# Editing a nanobody against L-carnitine dehydrogenase

The target was L-carnitine dehydrogenase from Hyphomicrobiales, possibly a single domain of it.

Target sequence: MLDGIDFEPVFFAPFVSSVMTVEPNWGDHHGQLNAAYYGLLFDRAVDEAVFLVGLGPHRVESRSASFVTIEAHQRFLRELRVGQEVRVTLRLVNYDDKRMHLFQELHHAREGWIAATCEQIAQHVEAGTRRVAPFPDEVLERLALMKAAHGALPIPEGLGRPVNMPIRLS

The starting design, a nanobody of 117 residues, settled into no reliable position on the target.

Starting sequence: QVQLVESGGGLVQAGDSLRLSCAASGRSFSDLALGWFRQAPGKERERVASIYWDGGFTDYADSVKGRFTISRDNAKRTLYLQMNTLKPEDTAVYYCAAQDYTGKVYWGQGTQVTVSS

This is the structural model for those sequences.
Amino acid sequence: MLDGIDFEPVFFAPFVSSVMTVEPNWGDHHGQLNAAYYGLLFDRAVDEAVFLVGLGPHRVESRSASFVTIEAHQRFLRELRVGQEVRVTLRLVNYDDKRMHLFQELHHAREGWIAATCEQIAQHVEAGTRRVAPFPDEVLERLALMKAAHGALPIPEGLGRPVNMPIRLS
Amino acid sequence: QVQLVESGGGLVQAGDSLRLSCAASGRSFSDLALGWFRQAPGKERERVASIYWDGGFTDYADSVKGRFTISRDNAKRTLYLQMNTLKPEDTAVYYCAAQDYTGKVYWGQGTQVTVSS
């Protein structure tokens, strides 16, 4: 049923994306990665990760499931520059019948430090209609396995952290 | 395609050390996420340790943290697991695993580690 996936239902924890390189056209005039392109890196990693549970572009011809991000919170921790190689880790924090709660960390590929994080809610939509719908049963089964594997990880630093700056009231 | 061959398993006494090796062939080794998993009789296969890239990110199960060390040598295309202070509950078949960027997981055949009291 799930093309390209080894049938043993064991998930690495966390998921780790392929290597991506910060491209020249993503840099500002100082060669620093523009904030908008952080989202692109996170999106590419989500696409790779959801393939493991049976979602994504490889399923398009059969009315395969798709998703939209409905909430996202990004933190920018350390600058990236054009030419640097990166990888994204992704954890499935939780899910329900139509949504996934994901936490991602953007790492320098060789040195391992975290440049940014993205916490998001992704919601399943049917590819043809774009209407919200429950995940197919086989996707839910894989989500359960992924959550079990990822649930053994320590709670990520910054999970659930709101945007906050203490305000002095005087 | 990735092929993985484990070695270094055996029978040891509690408190001893043992080093497992996993030789990889095929695709670019440095692009693989690598890990050790184990399965004891009557139990589910469990993650022991994972290592990504040139060793910049590692992760360990709580039961082995501080005792086991995962490492990789990209030039030799080899993954290692150094197991110190072994306990009888570490007895299991240990599997080397690799995952490529498409999410496909490749497994070795496993190597038996037995820790006697």

All structures and effects described here came from computation, not from experiment. Residues are numbered sequentially along each chain, not by an antibody scheme. Every edit was made in the binder, and each trial was compared with the parent, the best design up to that point.

## Trial 1

Threonine was put in place of Ser30 in CDR1, and histidine in place of Tyr52 in CDR2. With the parent unplaced, neither old residue had known partners. The variant's predicted interaction kept about the parent's strength. Its position was equally uncertain, and the edits were dropped.

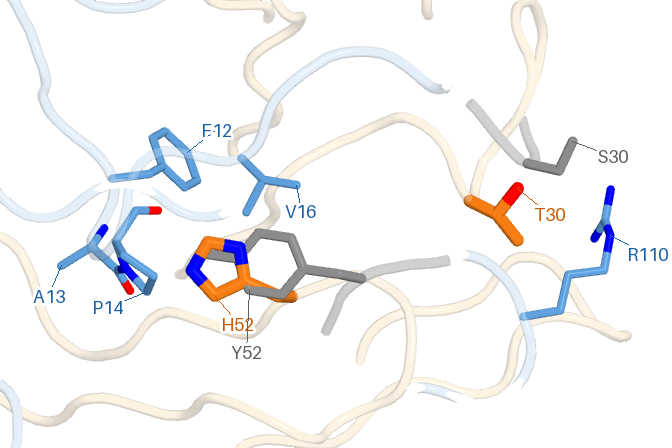
His52 and Thr30 with target Phe12, Ala13, Pro14, Val16 and Arg110; in close-ups, old side chains are gray, new ones orange and target residues blue. Dashes in these pictures mark polar contacts in a single prediction; the text goes by what most predictions agree on, which may be fewer bonds.

## Trial 2

This variant had asparagine in place of Asp31 in CDR1 and alanine in place of Ser50 in CDR2, both without established contacts. All told, it was predicted to bind more weakly. A charge and a hydroxyl had gone, but no dependable pose showed which mattered. The parent stayed.

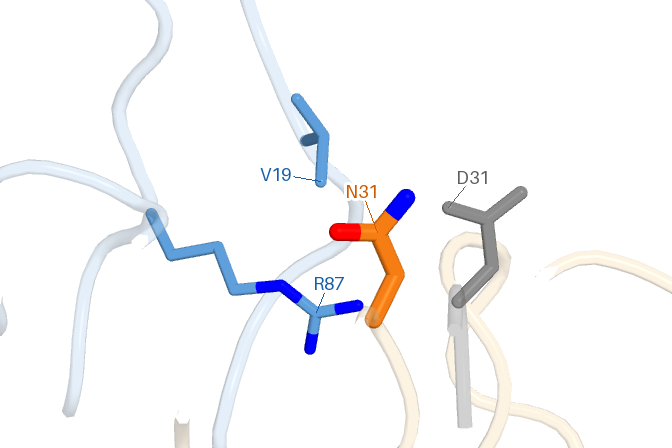
Asparagine in place of Asp31, with target Val19 and Arg87.

## Trial 3

Aspartate went in place of Ser50, and tyrosine in place of Gly103 in CDR3, where contacts were also unknown. Predicted binding deteriorated, and the pair was discarded. The variant remained unplaced, so the added charge and bulk could not be tied to any target surface.

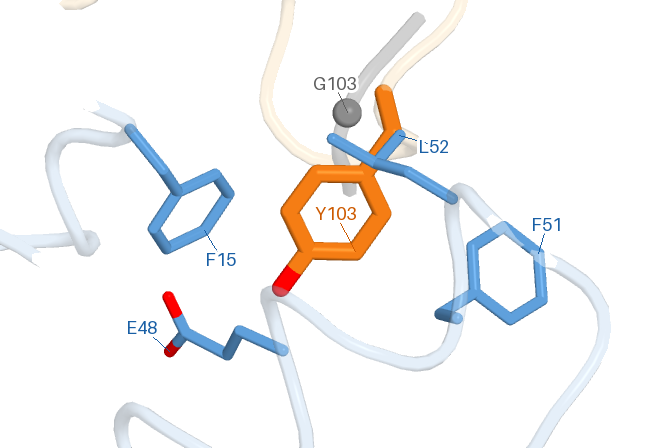
Tyrosine in place of Gly103, with target Phe15, Glu48, Phe51 and Leu52.

## Trial 4

The edits were serine in place of Gly35 in CDR1 and arginine in place of Asp59 in CDR2, neither with a known partner. Together they were unfavorable for predicted binding and were not kept. No clear binding mode emerged to explain the loss.

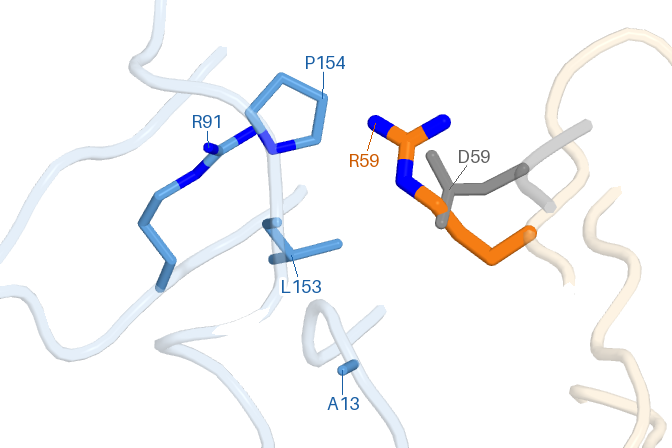
Arginine in place of Asp59, with target Ala13, Arg91, Leu153 and Pro154.

## Trial 5

Leucine was tried in place of Gly35, with glutamate in place of Asp54 in CDR2, still without contacts to go on. The modelled interaction lost strength against the parent, which was retained. Both side chains had grown, but the uncertain pose left the cause open.

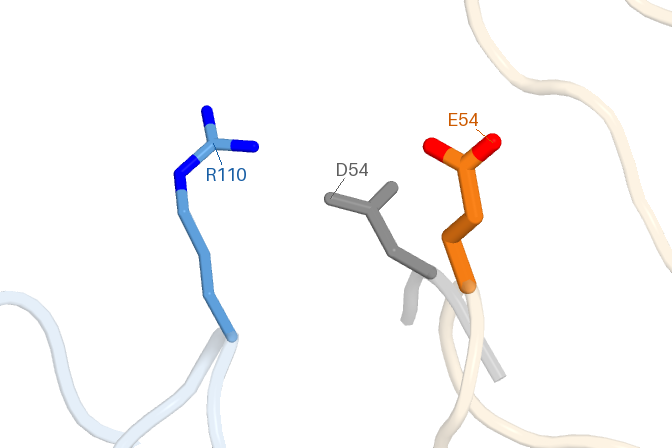
Glutamate in place of Asp54, with target Arg110.

## Trial 6

CDR2 received glutamate in place of Phe57 and isoleucine in place of Asp59, whose partners were undefined. Overall, the variant was expected to bind more weakly and was set aside. Trading an aromatic ring for a charge can cost nonpolar contact, though no trustworthy pose confirmed that here.

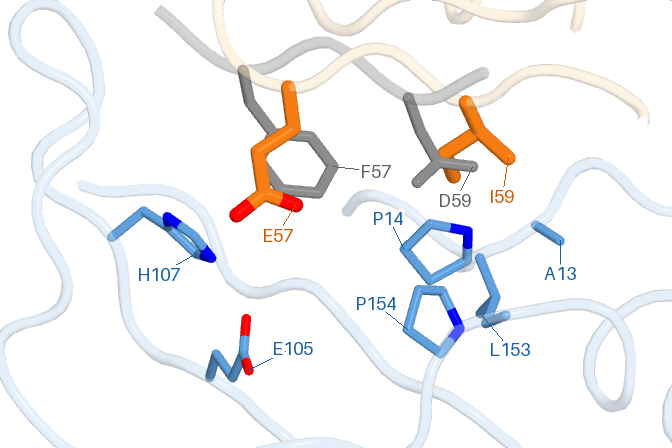
Glu57 and Ile59, with target Ala13, Pro14, Glu105, His107, Leu153 and Pro154.

## Trial 7

The sole edit was glycine in place of Ser30, which had no assignable contacts. Predicted binding persisted essentially unchanged, and the parent stood. Gly30 made no consistent contact with the target. Together with trial 1, this suggested that the side chain here mattered little.

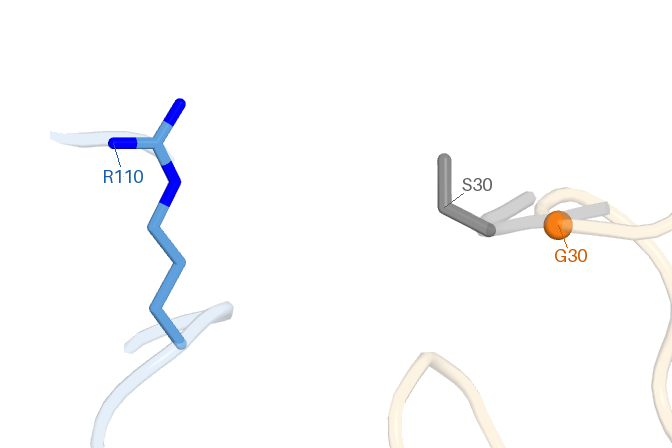
Glycine in place of Ser30, with target Arg110.

## Trial 8

CDR3 took arginine in place of Lys104 and glycine in place of Val105, neither previously located against the target. The pair was favorable for predicted binding, and the variant became the parent.

Contacts could now be read. Arg104 lay against the target's Phe7, while Gly105 grazed Phe7, Glu8 and Val10, all in a loop near the target's N-terminus. Arginine's flat guanidinium group suits an aromatic ring, and losing the branched valine may have let CDR3 approach more closely. The two contributions were not separated.

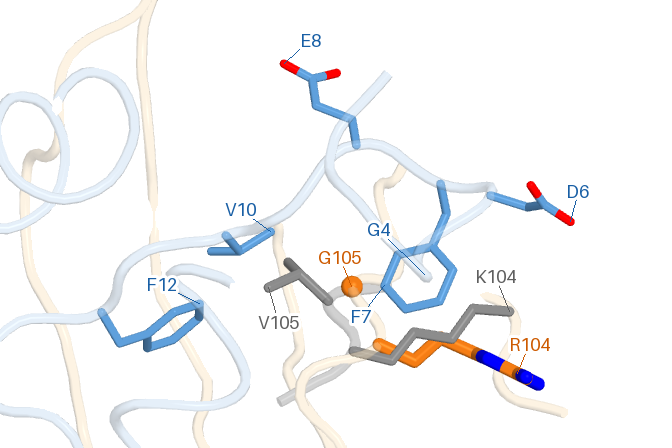
Gly105 and Arg104, with target Gly4, Asp6, Phe7, Glu8, Val10 and Phe12.

## Trial 9

Lysine was put in place of Tyr101, a CDR3 residue that rested on the target's Ser18. The predicted interaction gained strength over the parent, and the edit was carried forward.

Lys101 only brushed Ser18. Elsewhere, the binder's Asp54 gained a salt bridge to target Arg87, on a strand, and its Ala97 packed against target Val10. The benefit was therefore probably indirect, with removal of the bulky ring allowing the nanobody to seat better.

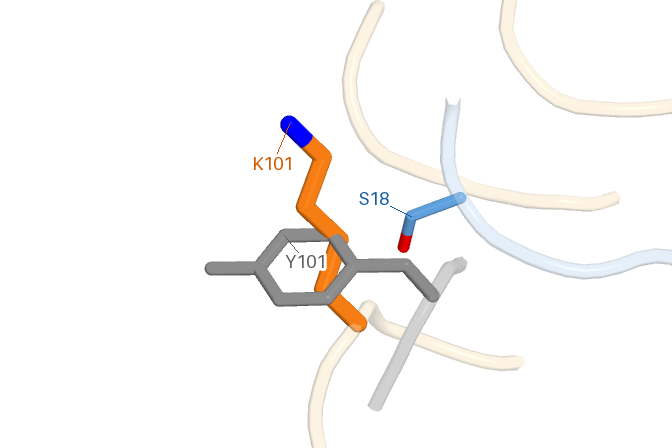
Lysine in place of Tyr101, with target Ser18.

## Trial 10

This variant carried tryptophan in place of Arg104, the CDR3 residue lying on target Phe7. All told, it was predicted to bind far more weakly and was rejected.

The nanobody no longer held a defined position. An aromatic neighbor evidently did not guarantee that another ring would fit. Tryptophan may have been too broad and rigid, or the positive charge may have been needed beside this acidic stretch of the target.

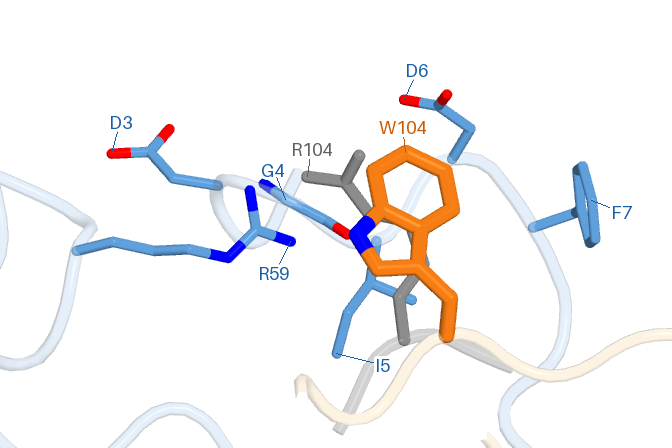
Tryptophan in place of Arg104, with target Asp3, Gly4, Ile5, Asp6, Phe7 and Arg59.

## Trial 11

Arginine went in place of both Ala33 in CDR1, which packed on target Phe12, and Thr102 in CDR3, which skimmed the target's helical Phe51. Modelled binding deteriorated, so the parent remained.

Arg33 reached target Phe12 and Val16, while Arg102 still only skimmed Phe51. The binder's Tyr52 lost its packing on Phe12 and its hydrogen bond to the target's Pro14 backbone, and the bridge from Asp54 to target Arg87 broke. The longer side chains apparently disturbed more than they added.

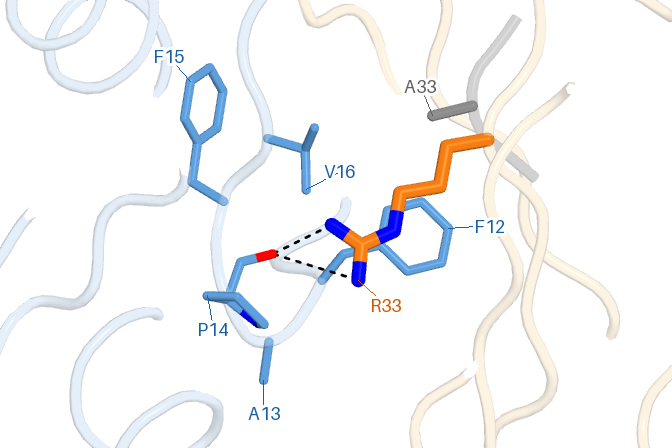
Arginine in place of Ala33, with target Phe12, Ala13, Pro14, Phe15 and Val16.

## Trial 12

Arginine in place of Ala33 was now paired with methionine in place of Leu34, also in CDR1. Ala33 had packed on target Phe12, which Leu34 touched lightly. The combination was unfavorable for predicted binding and was dropped.

Each new residue kept much the same contact as its predecessor. The binder's framework Arg45 gained a salt bridge to target Glu8, but its Arg47 left target Ala13 and its Tyr52 again left Phe12. Arg33 may have displaced Tyr52 without supplying enough in return.

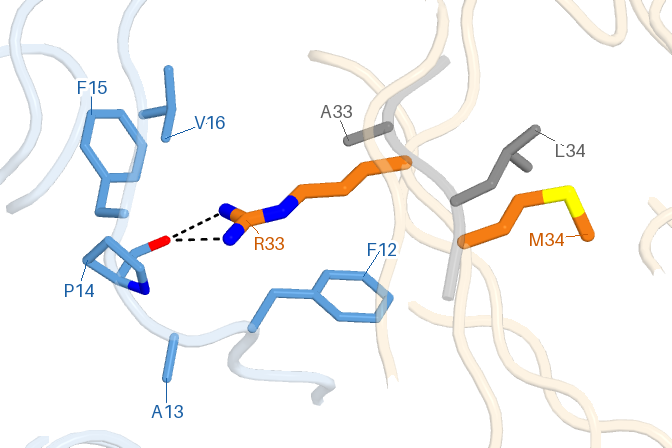
Arg33 and Met34, with target Phe12, Ala13, Pro14, Phe15 and Val16.

## Trial 13

Lysine in place of Arg104 and valine in place of Gly105 restored the original residues. Arg104 had rested on target Phe7, with Gly105 grazing Phe7, Glu8 and Val10. The computed interaction lost strength, and the parent was kept.

The nanobody shifted. Lys104 found no lasting partner, and Val105 packed on target Phe12, which the binder's Ala33 and Tyr52 vacated. Its Asp54 lost the bridge to target Arg87. New contacts, from binder Asp31 to Arg87, Arg45 to Val10 and Tyr52 to Thr89, apparently did not compensate. Arginine and glycine together seemed to support the better placement.

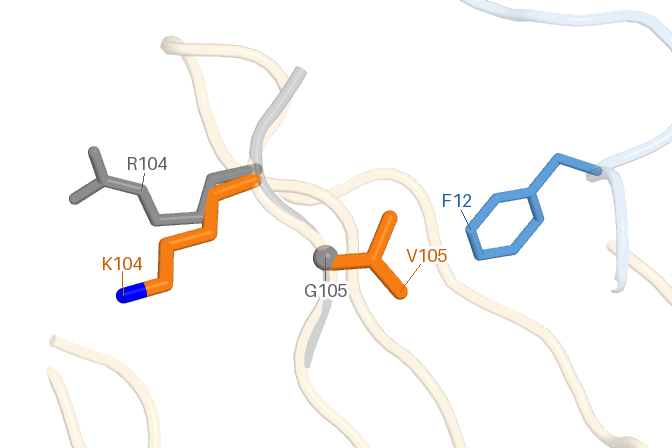
Val105 and Lys104 with target Phe12, the old binder being laid onto the new pose.

## Trial 14

Threonine was tried in place of Leu34, which had only marginal contact with target Phe12. On balance, predicted binding was no different, and the edit was not adopted. Thr34 touched Phe12 just as lightly, suggesting that the interface drew little from this side chain.

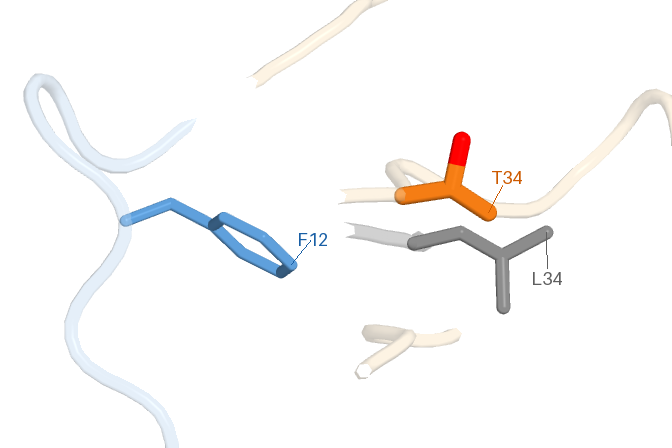
Threonine in place of Leu34, with target Phe12.

## Trial 15

The edits were glutamate in place of Tyr52 and, in CDR3, isoleucine in place of Tyr106. Tyr52 packed on target Phe12 and Val16 and hydrogen-bonded to the Pro14 backbone, whereas Tyr106 just reached Val10. Predicted binding deteriorated sharply, and the variant was discarded.

No reliable pose survived. Glutamate would bring a charge to a nonpolar patch and ordinarily cannot donate a hydrogen bond to proline's carbonyl. That made it the likelier cause, although the edits were not tested apart.

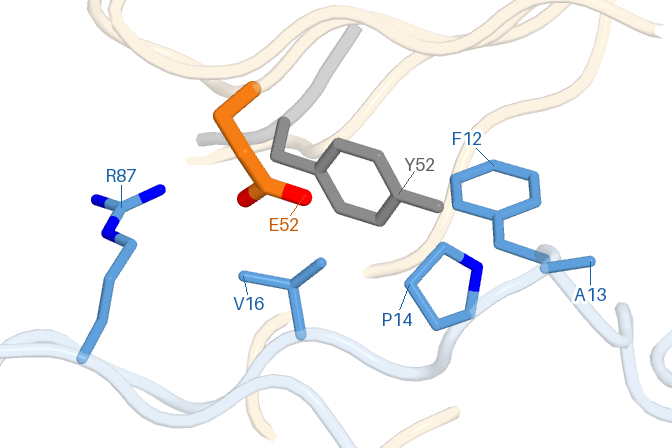
Glutamate in place of Tyr52, with target Phe12, Ala13, Pro14, Val16 and Arg87.

## Trial 16

Arginine was put in place of both Ala33 and Trp53. Ala33 sat on target Phe12, and Trp53, in CDR2, lay across target Val16, Ser17 and Arg87. The pair was strongly favorable for predicted binding and gave the new parent.

Arg33 packed on Phe12 and Val16 and hydrogen-bonded to the target's Pro14 backbone, while Arg53 hydrogen-bonded to target Ser18. The binder's Tyr52 moved from Phe12 onto Ser17 and Ser18, bonding to the latter's backbone. Its Phe37 and Arg47 lost their packing on target Val10 and Ala13, respectively.

In trials 11 and 12, Arg33 had not gained the backbone bond, and Tyr52 had found no new seat. Removing the large tryptophan plausibly made room for both, so the gain was best attributed to the combination.

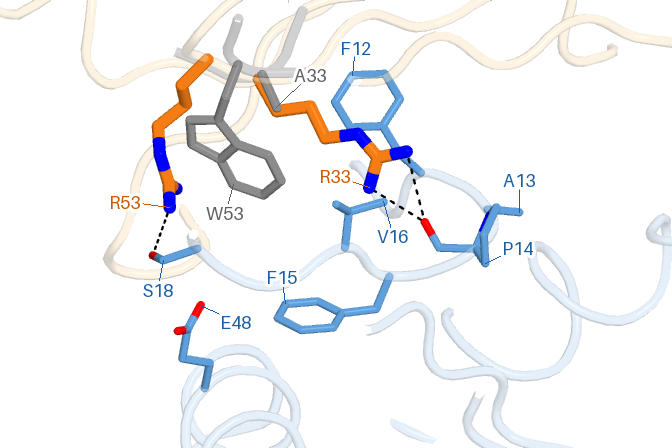
Arg33 and Arg53, with target Phe12, Ala13, Pro14, Phe15, Val16, Ser18 and Glu48.

## Trial 17

This variant had tyrosine in place of Phe57 and arginine in place of Thr102. Phe57 covered target Pro14, Val16, Arg87 and Thr89, while Thr102 brushed target Phe51 and Leu52. The predicted interaction gained strength, and both edits were kept.

Tyr57 preserved the ring's contacts, Arg102 formed a salt bridge with target Asp3, and the binder's Phe37 regained target Val10. The bridge, absent when Arg102 appeared in trial 11, offered a plausible explanation, but neither edit was isolated.

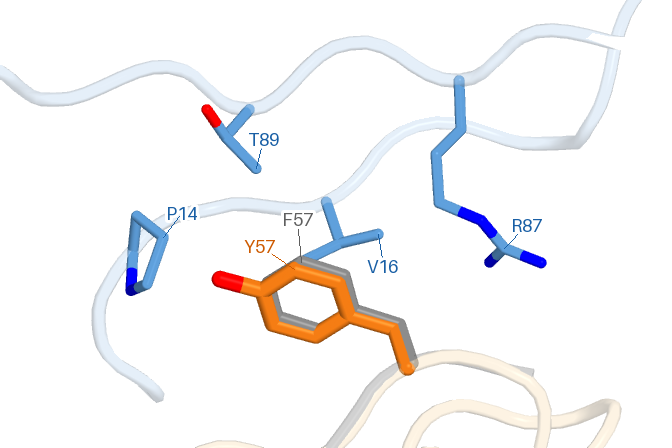
Tyrosine in place of Phe57, with target Pro14, Val16, Arg87 and Thr89.

## Trial 18

Leucine was put in place of Asp59, a CDR2 residue in slight contact with target Ala13. All told, the variant was predicted to bind far more weakly, and the parent stood.

Leu59 packed on target Pro14, which the binder's Tyr57 lost. Its Arg33 gave up Val16 and the Pro14 backbone bond, forming a salt bridge with target Glu48 instead. Asp59 may thus have helped organize its neighbors. Arginine and isoleucine here had also accompanied predicted losses, though in paired edits on the unplaced starting design.

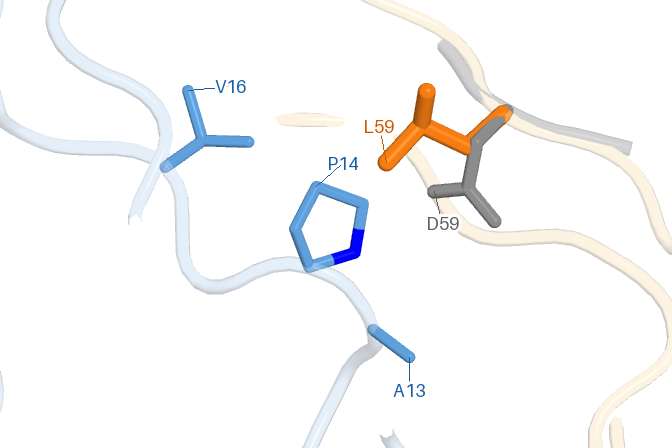
Leucine in place of Asp59, with target Ala13, Pro14 and Val16.

## The final design

The best design came from trial 17. It carried Arg33, Arg53, Tyr57, Lys101, Arg102, Arg104 and Gly105, had a confidently modelled interface, and was predicted to bind far better than the start.

Final sequence: QVQLVESGGGLVQAGDSLRLSCAASGRSFSDLRLGWFRQAPGKERERVASIYRDGGYTDYADSVKGRFTISRDNAKRTLYLQMNTLKPEDTAVYYCAAQDKRGRGYWGQGTQVTVSS

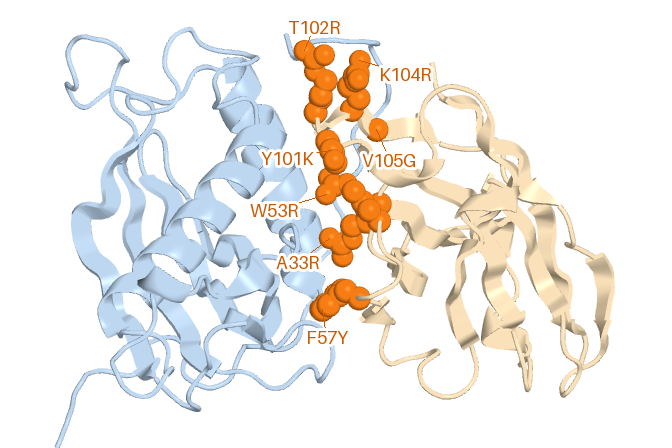
The final complex, with the target pale blue, the binder pale orange and side chains that differ from the start as orange spheres.

## What this target wants from a binder

The predictions favored a binder that followed the target's loop from Phe7 to Ser18, covering its nonpolar side chains and hydrogen-bonding to its backbone. Binder Tyr106 covered Phe7; Phe37, Ala97 and Trp107 covered Val10; and Arg33, Phe37, Ser50 and Gln99 surrounded Phe12. Side chains able both to pack and to hydrogen-bond were especially useful: Trp107 bonded to the target backbone at Glu8, Gln99 at Val10, Arg33 at Pro14, and Tyr52 at Ser17 and Ser18. An aromatic ring at binder position 57 spanned the loop and the strand bearing Arg87 and Thr89.

Complementary charges completed the modelled interface, with binder Arg102 and Arg45 facing target Asp3 and Glu8, and binder Asp54 facing target Arg87. The predictions also favored lysine over tyrosine at binder position 101 and the pairing of Arg104 with Gly105, while positions 30 and 34 seemed to matter little.

They disfavored tryptophan at 104, leucine at 59, glutamate at 52 combined with isoleucine at 106, and the variants that put Arg33 alongside Trp53. A new contact tended to help only when the surrounding residues kept their hold on the loop or found another.